The target is a BPM/SPOP BACK domain-containing protein from Nematoda, possibly just one domain of it: MCEQALCLNLTNENACETLILADLHSAEQLKHQAIDYINVHANEIMESDGWGCLVRDHPPLLAEVFRALATQQTPPIIMSHPPRKRLKHL

The starting binder is a nanobody (VHH): QVQLQESGGGLVQAGGSLRLSCAASGSISGMYFQTWYRQAPGKQREWVATMSKGGIMLYASSVEGRFTLSRDNAKNTVYLQMNSLKPEDTAVYYCNLKLRRRDYWGQGTQVTVSS

This is the structural model for those sequences.
């Protein structure tokens, strides 16, 4: 059985580490899926160990999660592209 | 500090198999990601596969279905099982461990696949 298929089944427990893994290796579809999952389930995920790792060790990626949430409340489309250096200044 | 030691490289015929090991010593606490990279002569270093502490695994498309990560937590060792090897898999394979915001690297192990 392909272990990658198991990693594509997002849960509250694995979403943050999946996001970090996807970003490390430019897996853009998985990255956007993980971001969307985190924003839908934020209340539970903010209590997870993976969230702690995201905050401490991957601040630019946390900024991308926040930007995706903010874009859901403003005109979209342009924000569907991968973030660039400018997002690290958040 | 963490020290990494790769082993298991060698010469193998196309279609053959090898298992690489990456043994870690030192203290590992917190979230980590263990990655295999490879570098062929004259080429840029290429990502091969990564395993997270939670057991999430991601593979480069060039090796998916042929290479498999596994680990033995009692030995602090991660394995890369390489099946159906091709001449283009010939490279020095490097173990990387990303712990917190630091990268630790092994010295590399040579894999040579003859046609």
């Amino acid at each position: 059985m392909c272990e990658q298929a198991l990693c594509l089944n997002l849960t509250n427990e694995n979403a943050c580490e999946t996001l970090i893994l996807a970003d490390l290796h430019s897996a853009e579809q998985l990255k956007h899926q993980a971001i969307d999952y985190i924003n839908v389930h934020a209340n539970e995920i903010m209590e997870s160990d993976g969230w702690g790792c995201l905050v401490r060790d991957h601040p630019p990626l946390l900024a991308e999660v926040f930007r995706a949430l903010a874009t859901q409340q403003t005109p979209p489309i342009i924000m569907s592209h991968p973030p660039r250096k400018r997002l690290k200044h958040l | 500090q963490v020290q990494l030691q790769e082993s298991g490289g060698g010469l193998v015929q196309a279609g053959g198999s090898l298992r690489l090991s990456c043994a870690a010593s030192g203290s590992i606490s917190g979230m980590y990601f263990q990655t295999w990279y490879r570098q062929a002569p004259g080429k840029q270093r290429e990502w091969v596969a990564t395993m997270s502490k939670g057991g999430i695994m991601l593979y480069a498309s060039s090796v998916e279905g042929r290479f498999t990560l596994s680990r033995d937590n009692a030995k602090n060792t991660v394995y890369l099982q390489m099946n159906s090897l091709k001449p283009e898999d010939t490279a020095v394979y490097y173990c990387n461990l990303k712990l917190r915001r630091r990268d630790y690297w092994g010295q590399g192990t040579q894999v040579t696949v003859s046609s």

The site is mostly helical, with target Ile20 and Leu21 forming a hydrophobic patch between Glu17 and His25. Binder Phe33, Thr50, Ile56 and Leu58 gather around Leu21. Binder Ser52 and the Gly54 backbone hydrogen-bond to Glu17, while Trp47 and Thr50 do the same with His25. CDR3 lies near target Arg56 and Asp57.

All structures here, and all verdicts on whether binding rises, falls or holds, are computed rather than measured. Numbering is sequential along each chain, not Kabat or IMGT. Mutations are always in the binder, and each mutant is built on and compared with the best design so far, called the reference.

## Mutant 1: I56L + K98Q

In CDR2, Ile56 packs against target Asn14 and Leu21; in CDR3, Lys98 grazes target Leu24. Modelling the pair suggests better binding, so this becomes the reference. Leu56 meets target Asn14, Glu17 and Thr18, while Gln98 remains marginal. Binder Ser52, Leu58 and Glu64 gain packing on target Glu17, Glu3 and Cys2, respectively. A snugger fit may explain the gain, but neither mutation is isolated.

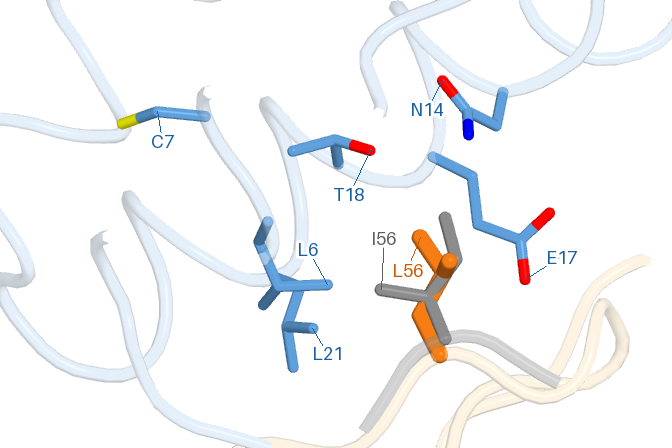
I56L, with the old side chain gray, the new one orange and target residues, including Asn14, Glu17, Thr18 and Leu21, blue. Throughout, dashed lines are the polar contacts of just the one model drawn; the text follows the consensus of the predictions, so the two can differ.

## Mutant 2: L56H + L58V + Y59F + R100I

Leu56 covers target Asn14, Glu17 and Thr18, Leu58 meets Glu3 and Leu21, Tyr59 touches Met1, and Arg100 sits near the like-charged target Arg56. With these mutations present, the predicted hold loosens sharply, and no reliable pose emerges. Making position 56 polar while shortening 58 may spoil the hydrophobic packing.

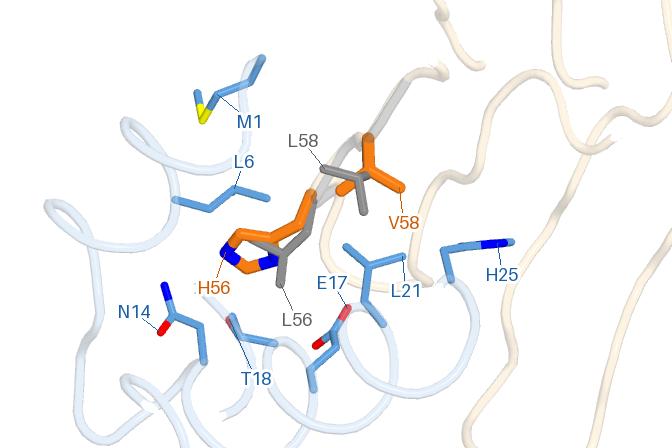
L56H and L58V laid onto the reference pose, near target Asn14, Glu17 and Leu21.

## Mutant 3: L56F

Only Leu56 changes, where it rests on target Asn14, Glu17 and Thr18. With L56F, the modelled binder holds the target far less firmly and has no dependable placement. Phenylalanine is also hydrophobic, so the likely problem is shape: a rigid ring needs more room.

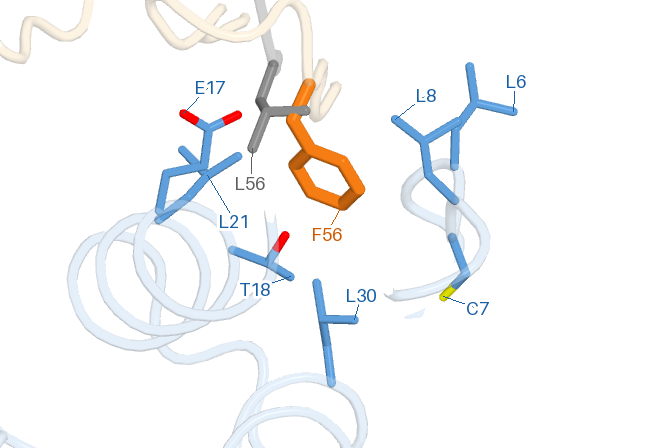
L56F near target Leu6, Glu17, Thr18 and Leu21.

## Mutant 4: R101K

Arg101 in CDR3 lies against target Asp57. If R101K is introduced, binding is expected to weaken. Lys101 keeps that contact, and binder Arg100 even gains a salt bridge to Asp57, so the contacts don't explain the loss.

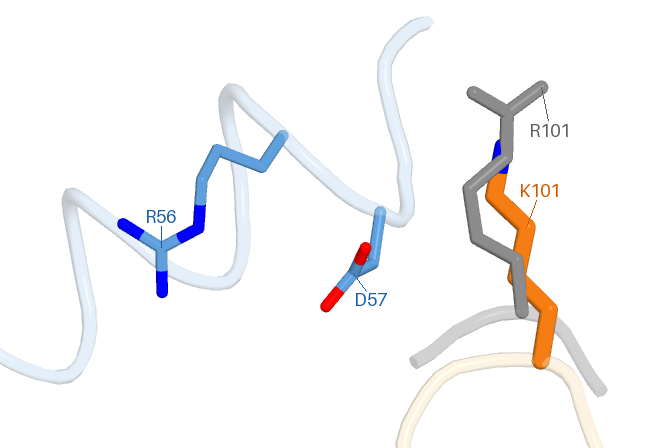
R101K beside target Arg56 and Asp57.

## Mutant 5: F33Y + L56G + Y59F

Phe33 in CDR1 spans target Glu17, Ile20, Leu21 and Leu24; Leu56 covers Asn14, Glu17 and Thr18; Tyr59 meets Met1. With this trio, predicted affinity drops steeply. Tyr33 gains a hydrogen bond to the Glu17 backbone but leaves Leu24, and Gly56 and Phe59 make only glancing contact. The pose shifts, separating binder Thr50 from target His25 and binder Glu64 from Cys2. One new hydrogen bond probably cannot repay so much lost contact.

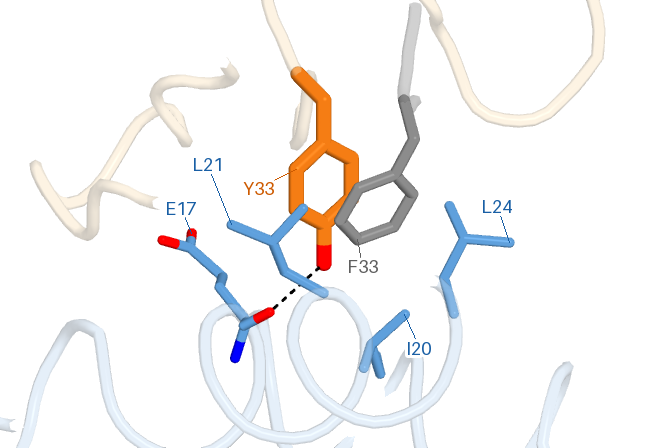
F33Y against target Glu17, Ile20, Leu21 and Leu24.

## Mutant 6: T35V + G54A

Thr35 in CDR1 brushes target His25, and the Gly54 backbone hydrogen-bonds to target Glu17. The pair seems to hurt predicted binding badly, leaving no trustworthy pose. Glycine allows backbone angles that alanine resists, so G54A could distort the turn holding Glu17, though T35V may contribute.

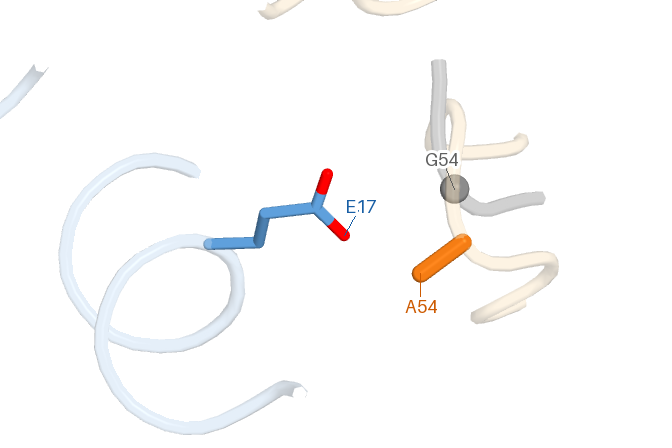
G54A beside target Glu17.

## Mutant 7: F33H + L58P + Y59F

Phe33 and Leu58 both cover target Leu21, and Tyr59 contacts target Met1. Modelling suggests much poorer binding, without a settled pose. Histidine brings polarity to a greasy patch and proline can disrupt a strand, so either could be responsible.

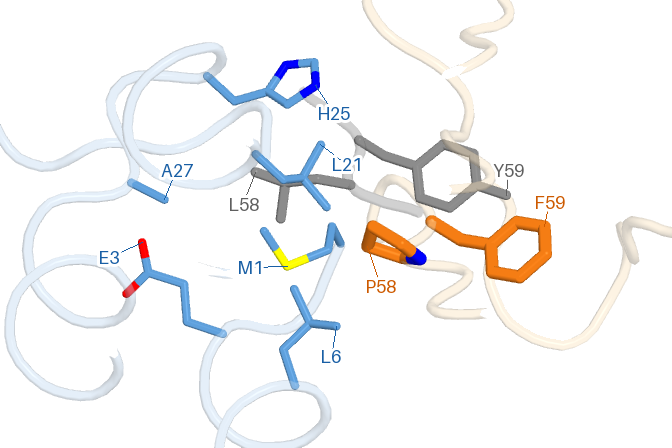
L58P and Y59F near target Met1, Glu3 and Leu21.

## Mutant 8: L56I + Q98L + D103N

Leu56 sits on target Asn14, Glu17 and Thr18, Gln98 skims Leu24 and His58, and Asp103 has no lasting target contact. With all three mutations, the predicted hold tightens, and this becomes the reference. The restored Ile56 reaches target Leu6, Asn14, Glu17 and Leu21. Leu98 packs against target Leu24, while Asn103 stays clear. Extra hydrophobic contact is a plausible cause, though the credit cannot be divided.

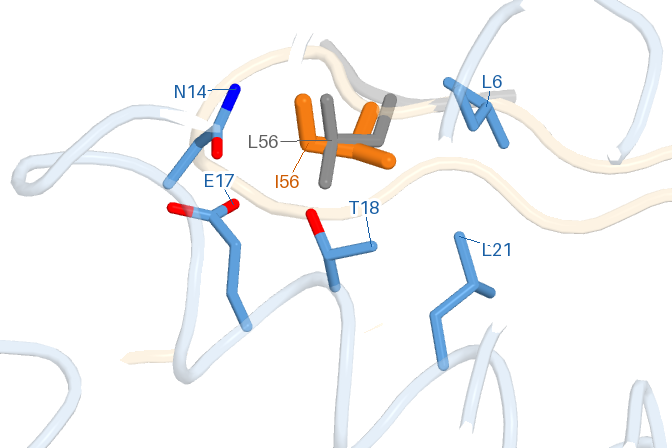
L56I among target Leu6, Asn14, Glu17 and Leu21.

## Mutant 9: S52T + Y59F + R101F

Ser52 hydrogen-bonds to target Glu17, Tyr59 now just brushes Met1, and Arg101 rests on Asp57. The modelled mutant grips far less firmly and finds no convincing pose. Threonine's extra methyl may crowd Glu17, and phenylalanine is an awkward partner for Asp57.

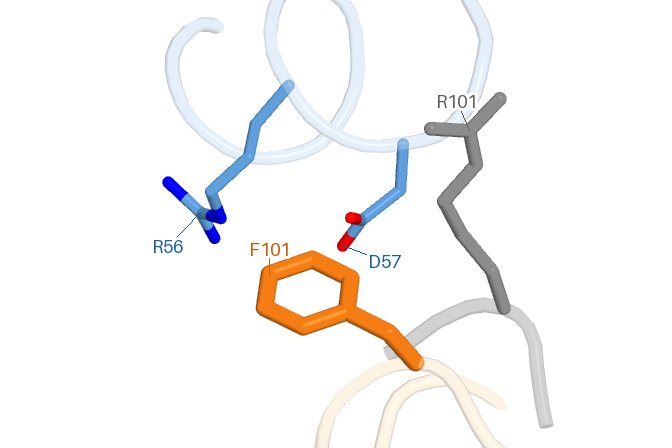
R101F laid onto the reference pose, beside target Arg56 and Asp57.

## Mutant 10: R100G

Arg100, earlier close to target Arg56, now only grazes Asp57. If R100G is introduced, binding is predicted to improve, making this the reference. Gly100 only skims target Asp57 and His58, so new packing hardly explains it. Removing a positive charge near Arg56, or freeing the loop, might.

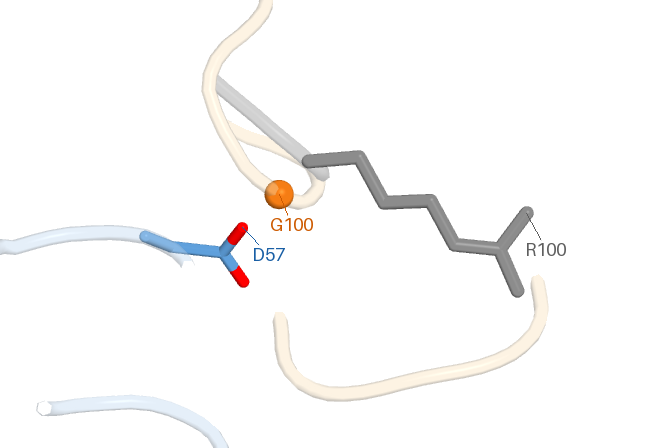
R100G near target Asp57.

## Mutant 11: G55H

Gly55 in CDR2 makes slight contact with target Glu17. With G55H, computed affinity stays about level, and the reference stands. His55 is equally peripheral, so its ring probably points into solvent.

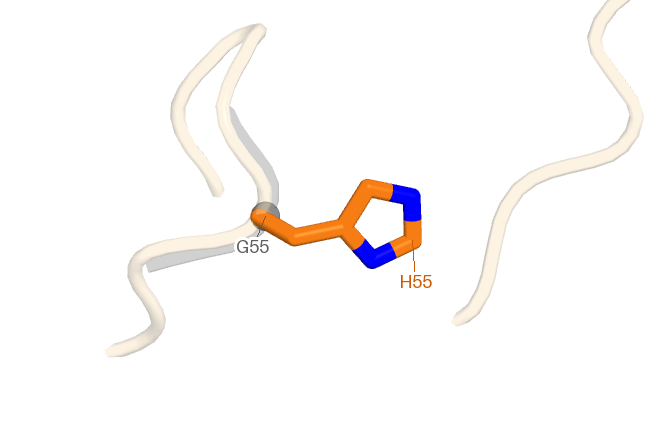
G55H, with no target residue close enough to draw.

## Mutant 12: T50R

Thr50 packs against target Leu21 and His25 and hydrogen-bonds to the latter. T50R appears to damage predicted binding severely, with no reliable pose remaining. A long, charged side chain probably cannot fit where the compact threonine sits.

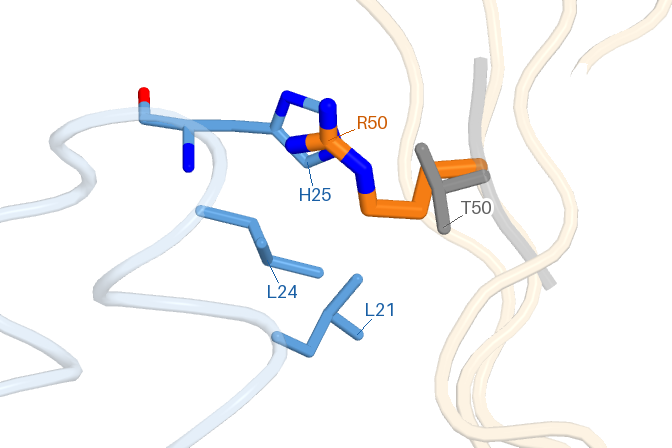
T50R laid onto the reference pose, near target Leu21, Leu24 and His25.

## Mutant 13: T35A + K53Y + Y59D + R101N

Thr35, Lys53 and Tyr59 lightly touch target His25, Glu17 and Met1, respectively. Arg101 contacts target Asp57 and Pro59 and hydrogen-bonds to the Arg56 backbone. Modelling suggests better binding, and all four carry forward into the reference.

Tyr53 packs on target Glu17, Asp59 remains marginal, and Ala35 and Asn101 make no steady contact. Binder Met31 moves from target Glu17 to Asp49, and binder Glu64 leaves Cys2. The tyrosine ring may help by covering Glu17's aliphatic stem, but it is not tested alone. Arg101's contacts are evidently dispensable in this combination.

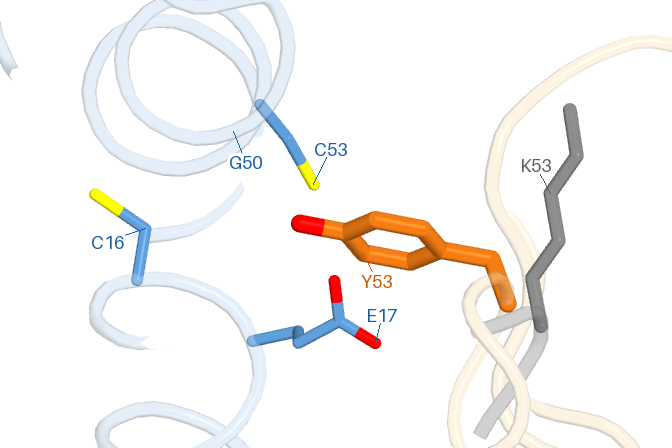
K53Y near target Cys16, Glu17, Gly50 and Cys53.

## Mutant 14: S52V + Y53L + L58G

Ser52 and Tyr53 both engage target Glu17, while Leu58 spans Glu3, Leu6 and Leu21. With these mutations, the hold is expected to loosen drastically, and the pose becomes uncertain. Valine cannot supply serine's hydrogen bond, and glycine likely leaves a gap over the target leucines.

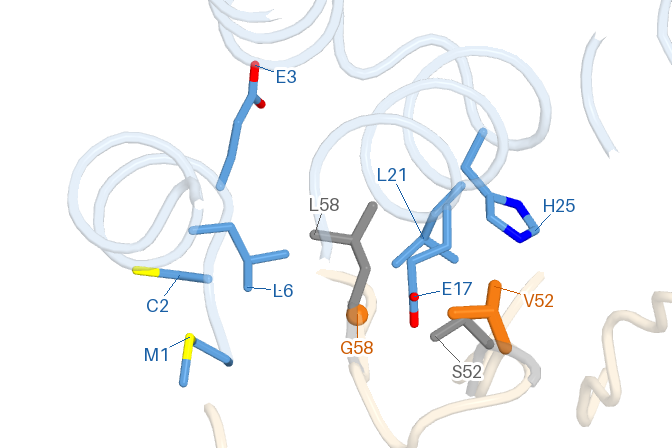
L58G and S52V laid onto the reference pose, near target Leu6, Glu17 and Leu21.

## Mutant 15: S52A

This removes just the Ser52 hydroxyl, which hydrogen-bonds to target Glu17. With S52A, the modelled binder holds less firmly. Ala52 still touches Glu17, but the pose shifts: binder Phe33 loses Glu17, and binder Leu58 loses target Leu6. The hydrogen bond probably helps align the surrounding packing.

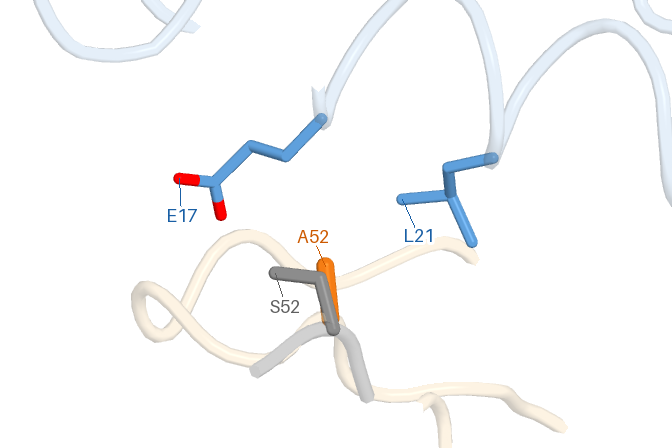
S52A beside target Glu17 and Leu21.

## Mutant 16: S52R + Y53V + L58V + D59E

Ser52 and Tyr53 contact target Glu17, Leu58 covers Glu3, Leu6 and Leu21, and Asp59 skims Met1 and Cys2. If these four are introduced, predicted binding weakens greatly, with no credible pose. Arginine complements Glu17's charge but may be too large here, and both valines offer less packing surface.

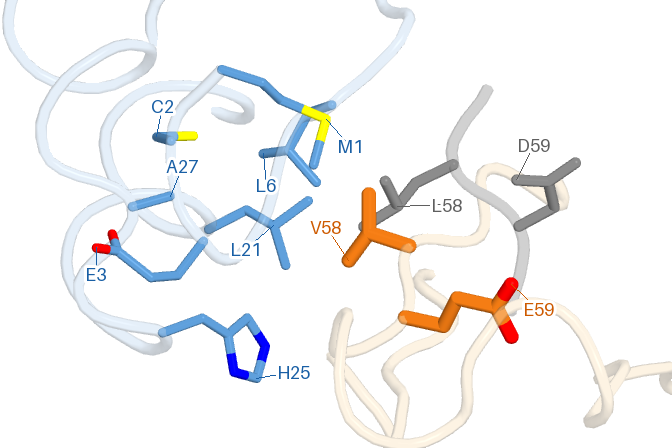
L58V and D59E near target Met1, Cys2, Glu3, Leu6 and Leu21.

## Mutant 17: T50D + Y53F + I56P + L58G

Thr50 binds target His25, Tyr53 rests on Glu17, and Ile56 and Leu58 share Leu6 and Leu21. With this set, computed affinity falls sharply, and the binder cannot be placed reliably. Burying a charge beside Leu21 while losing two aliphatic side chains is the likely cost; the mild Y53F cannot be judged.

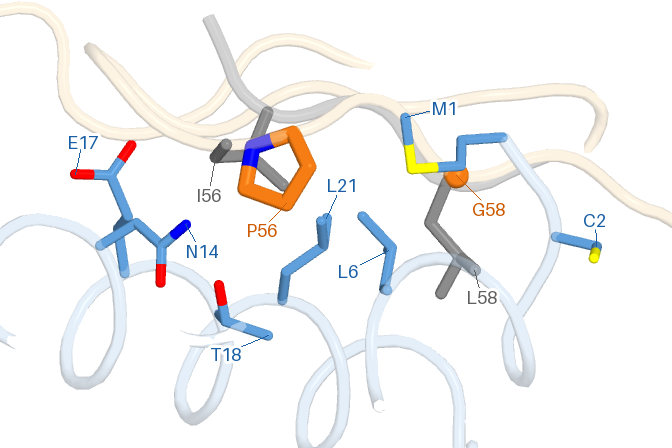
I56P and L58G laid onto the reference pose, near target Leu6, Asn14 and Leu21.

## Mutant 18: S52V + L58P

Ser52 donates its hydrogen bond to target Glu17, and Leu58 lies across Glu3, Leu6 and Leu21. The pair looks very harmful to predicted binding and yields no dependable pose. The fall is steeper than with S52A, suggesting that valine's bulk or the proline adds to the cost of the missing hydroxyl.

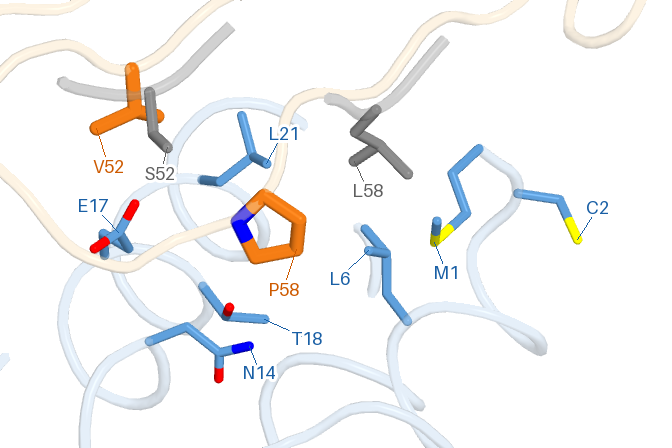
L58P and S52V laid onto the reference pose, near target Leu6, Glu17 and Leu21.

## Mutant 19: M31Q + I56V

Met31 in CDR1 packs against target Asp49 and Cys53, and Ile56 touches Leu6, Asn14, Glu17 and Leu21. Modelling suggests poorer binding. Gln31 keeps Cys53 and hydrogen-bonds to target Arg56 and the Asp49 backbone, while the shorter Val56 loses Leu6. The polar gains may not offset the lost hydrophobic contact, though either mutation could be at fault.

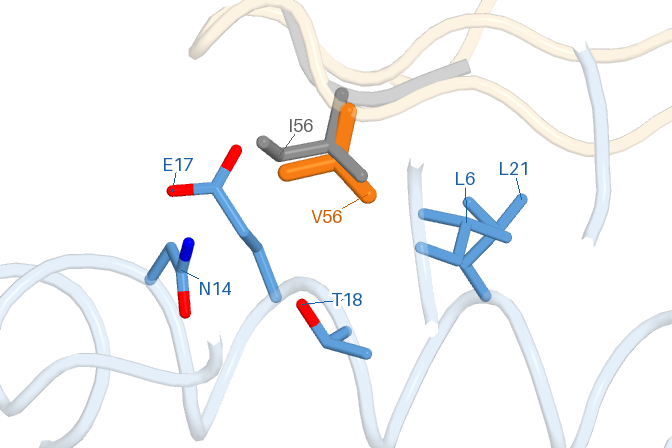
I56V among target Leu6, Asn14, Glu17 and Leu21.

## What the predictions favor

The best design overall is mutant 13: QVQLQESGGGLVQAGGSLRLSCAASGSISGMYFQAWYRQAPGKQREWVATMSYGGIMLDASSVEGRFTLSRDNAKNTVYLQMNSLKPEDTAVYYCNLLLGNRNYWGQGTQVTVSS

It differs from the start by T35A + K53Y + Y59D + K98L + R100G + R101N + D103N, has a confidently modelled interface, and is predicted to bind far better.

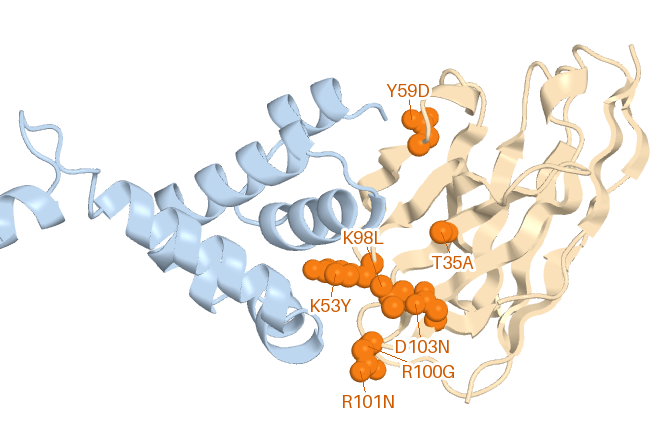
The final complex, with the target pale blue, the binder pale orange and side chains that differ from the start as orange spheres.

The predictions favor hydrophobic cover over target Leu6, Ile20, Leu21 and Leu24, supplied by binder Phe33, Ile56, Leu58 and Leu98, with Met31 on target Cys53. Position 56 suits isoleucine or leucine but not phenylalanine. Every mutant altering 33 or 58 fares far worse, although always with other mutations present.

On either side, they favor precise polar contacts. Target Glu17 takes a small hydroxyl at binder position 52 and the Gly54 backbone, with Tyr53 packed alongside. Target His25 pairs with binder Trp47 and a compact Thr50.

The edges are more forgiving: binder position 55 accepts histidine, 100 does better as glycine than arginine, and 101 need not touch the target. Avoid arginine at 50 and losing the hydroxyl at 52, and be wary of larger residues at 52 or 54 and of glycine or proline at 56 and 58.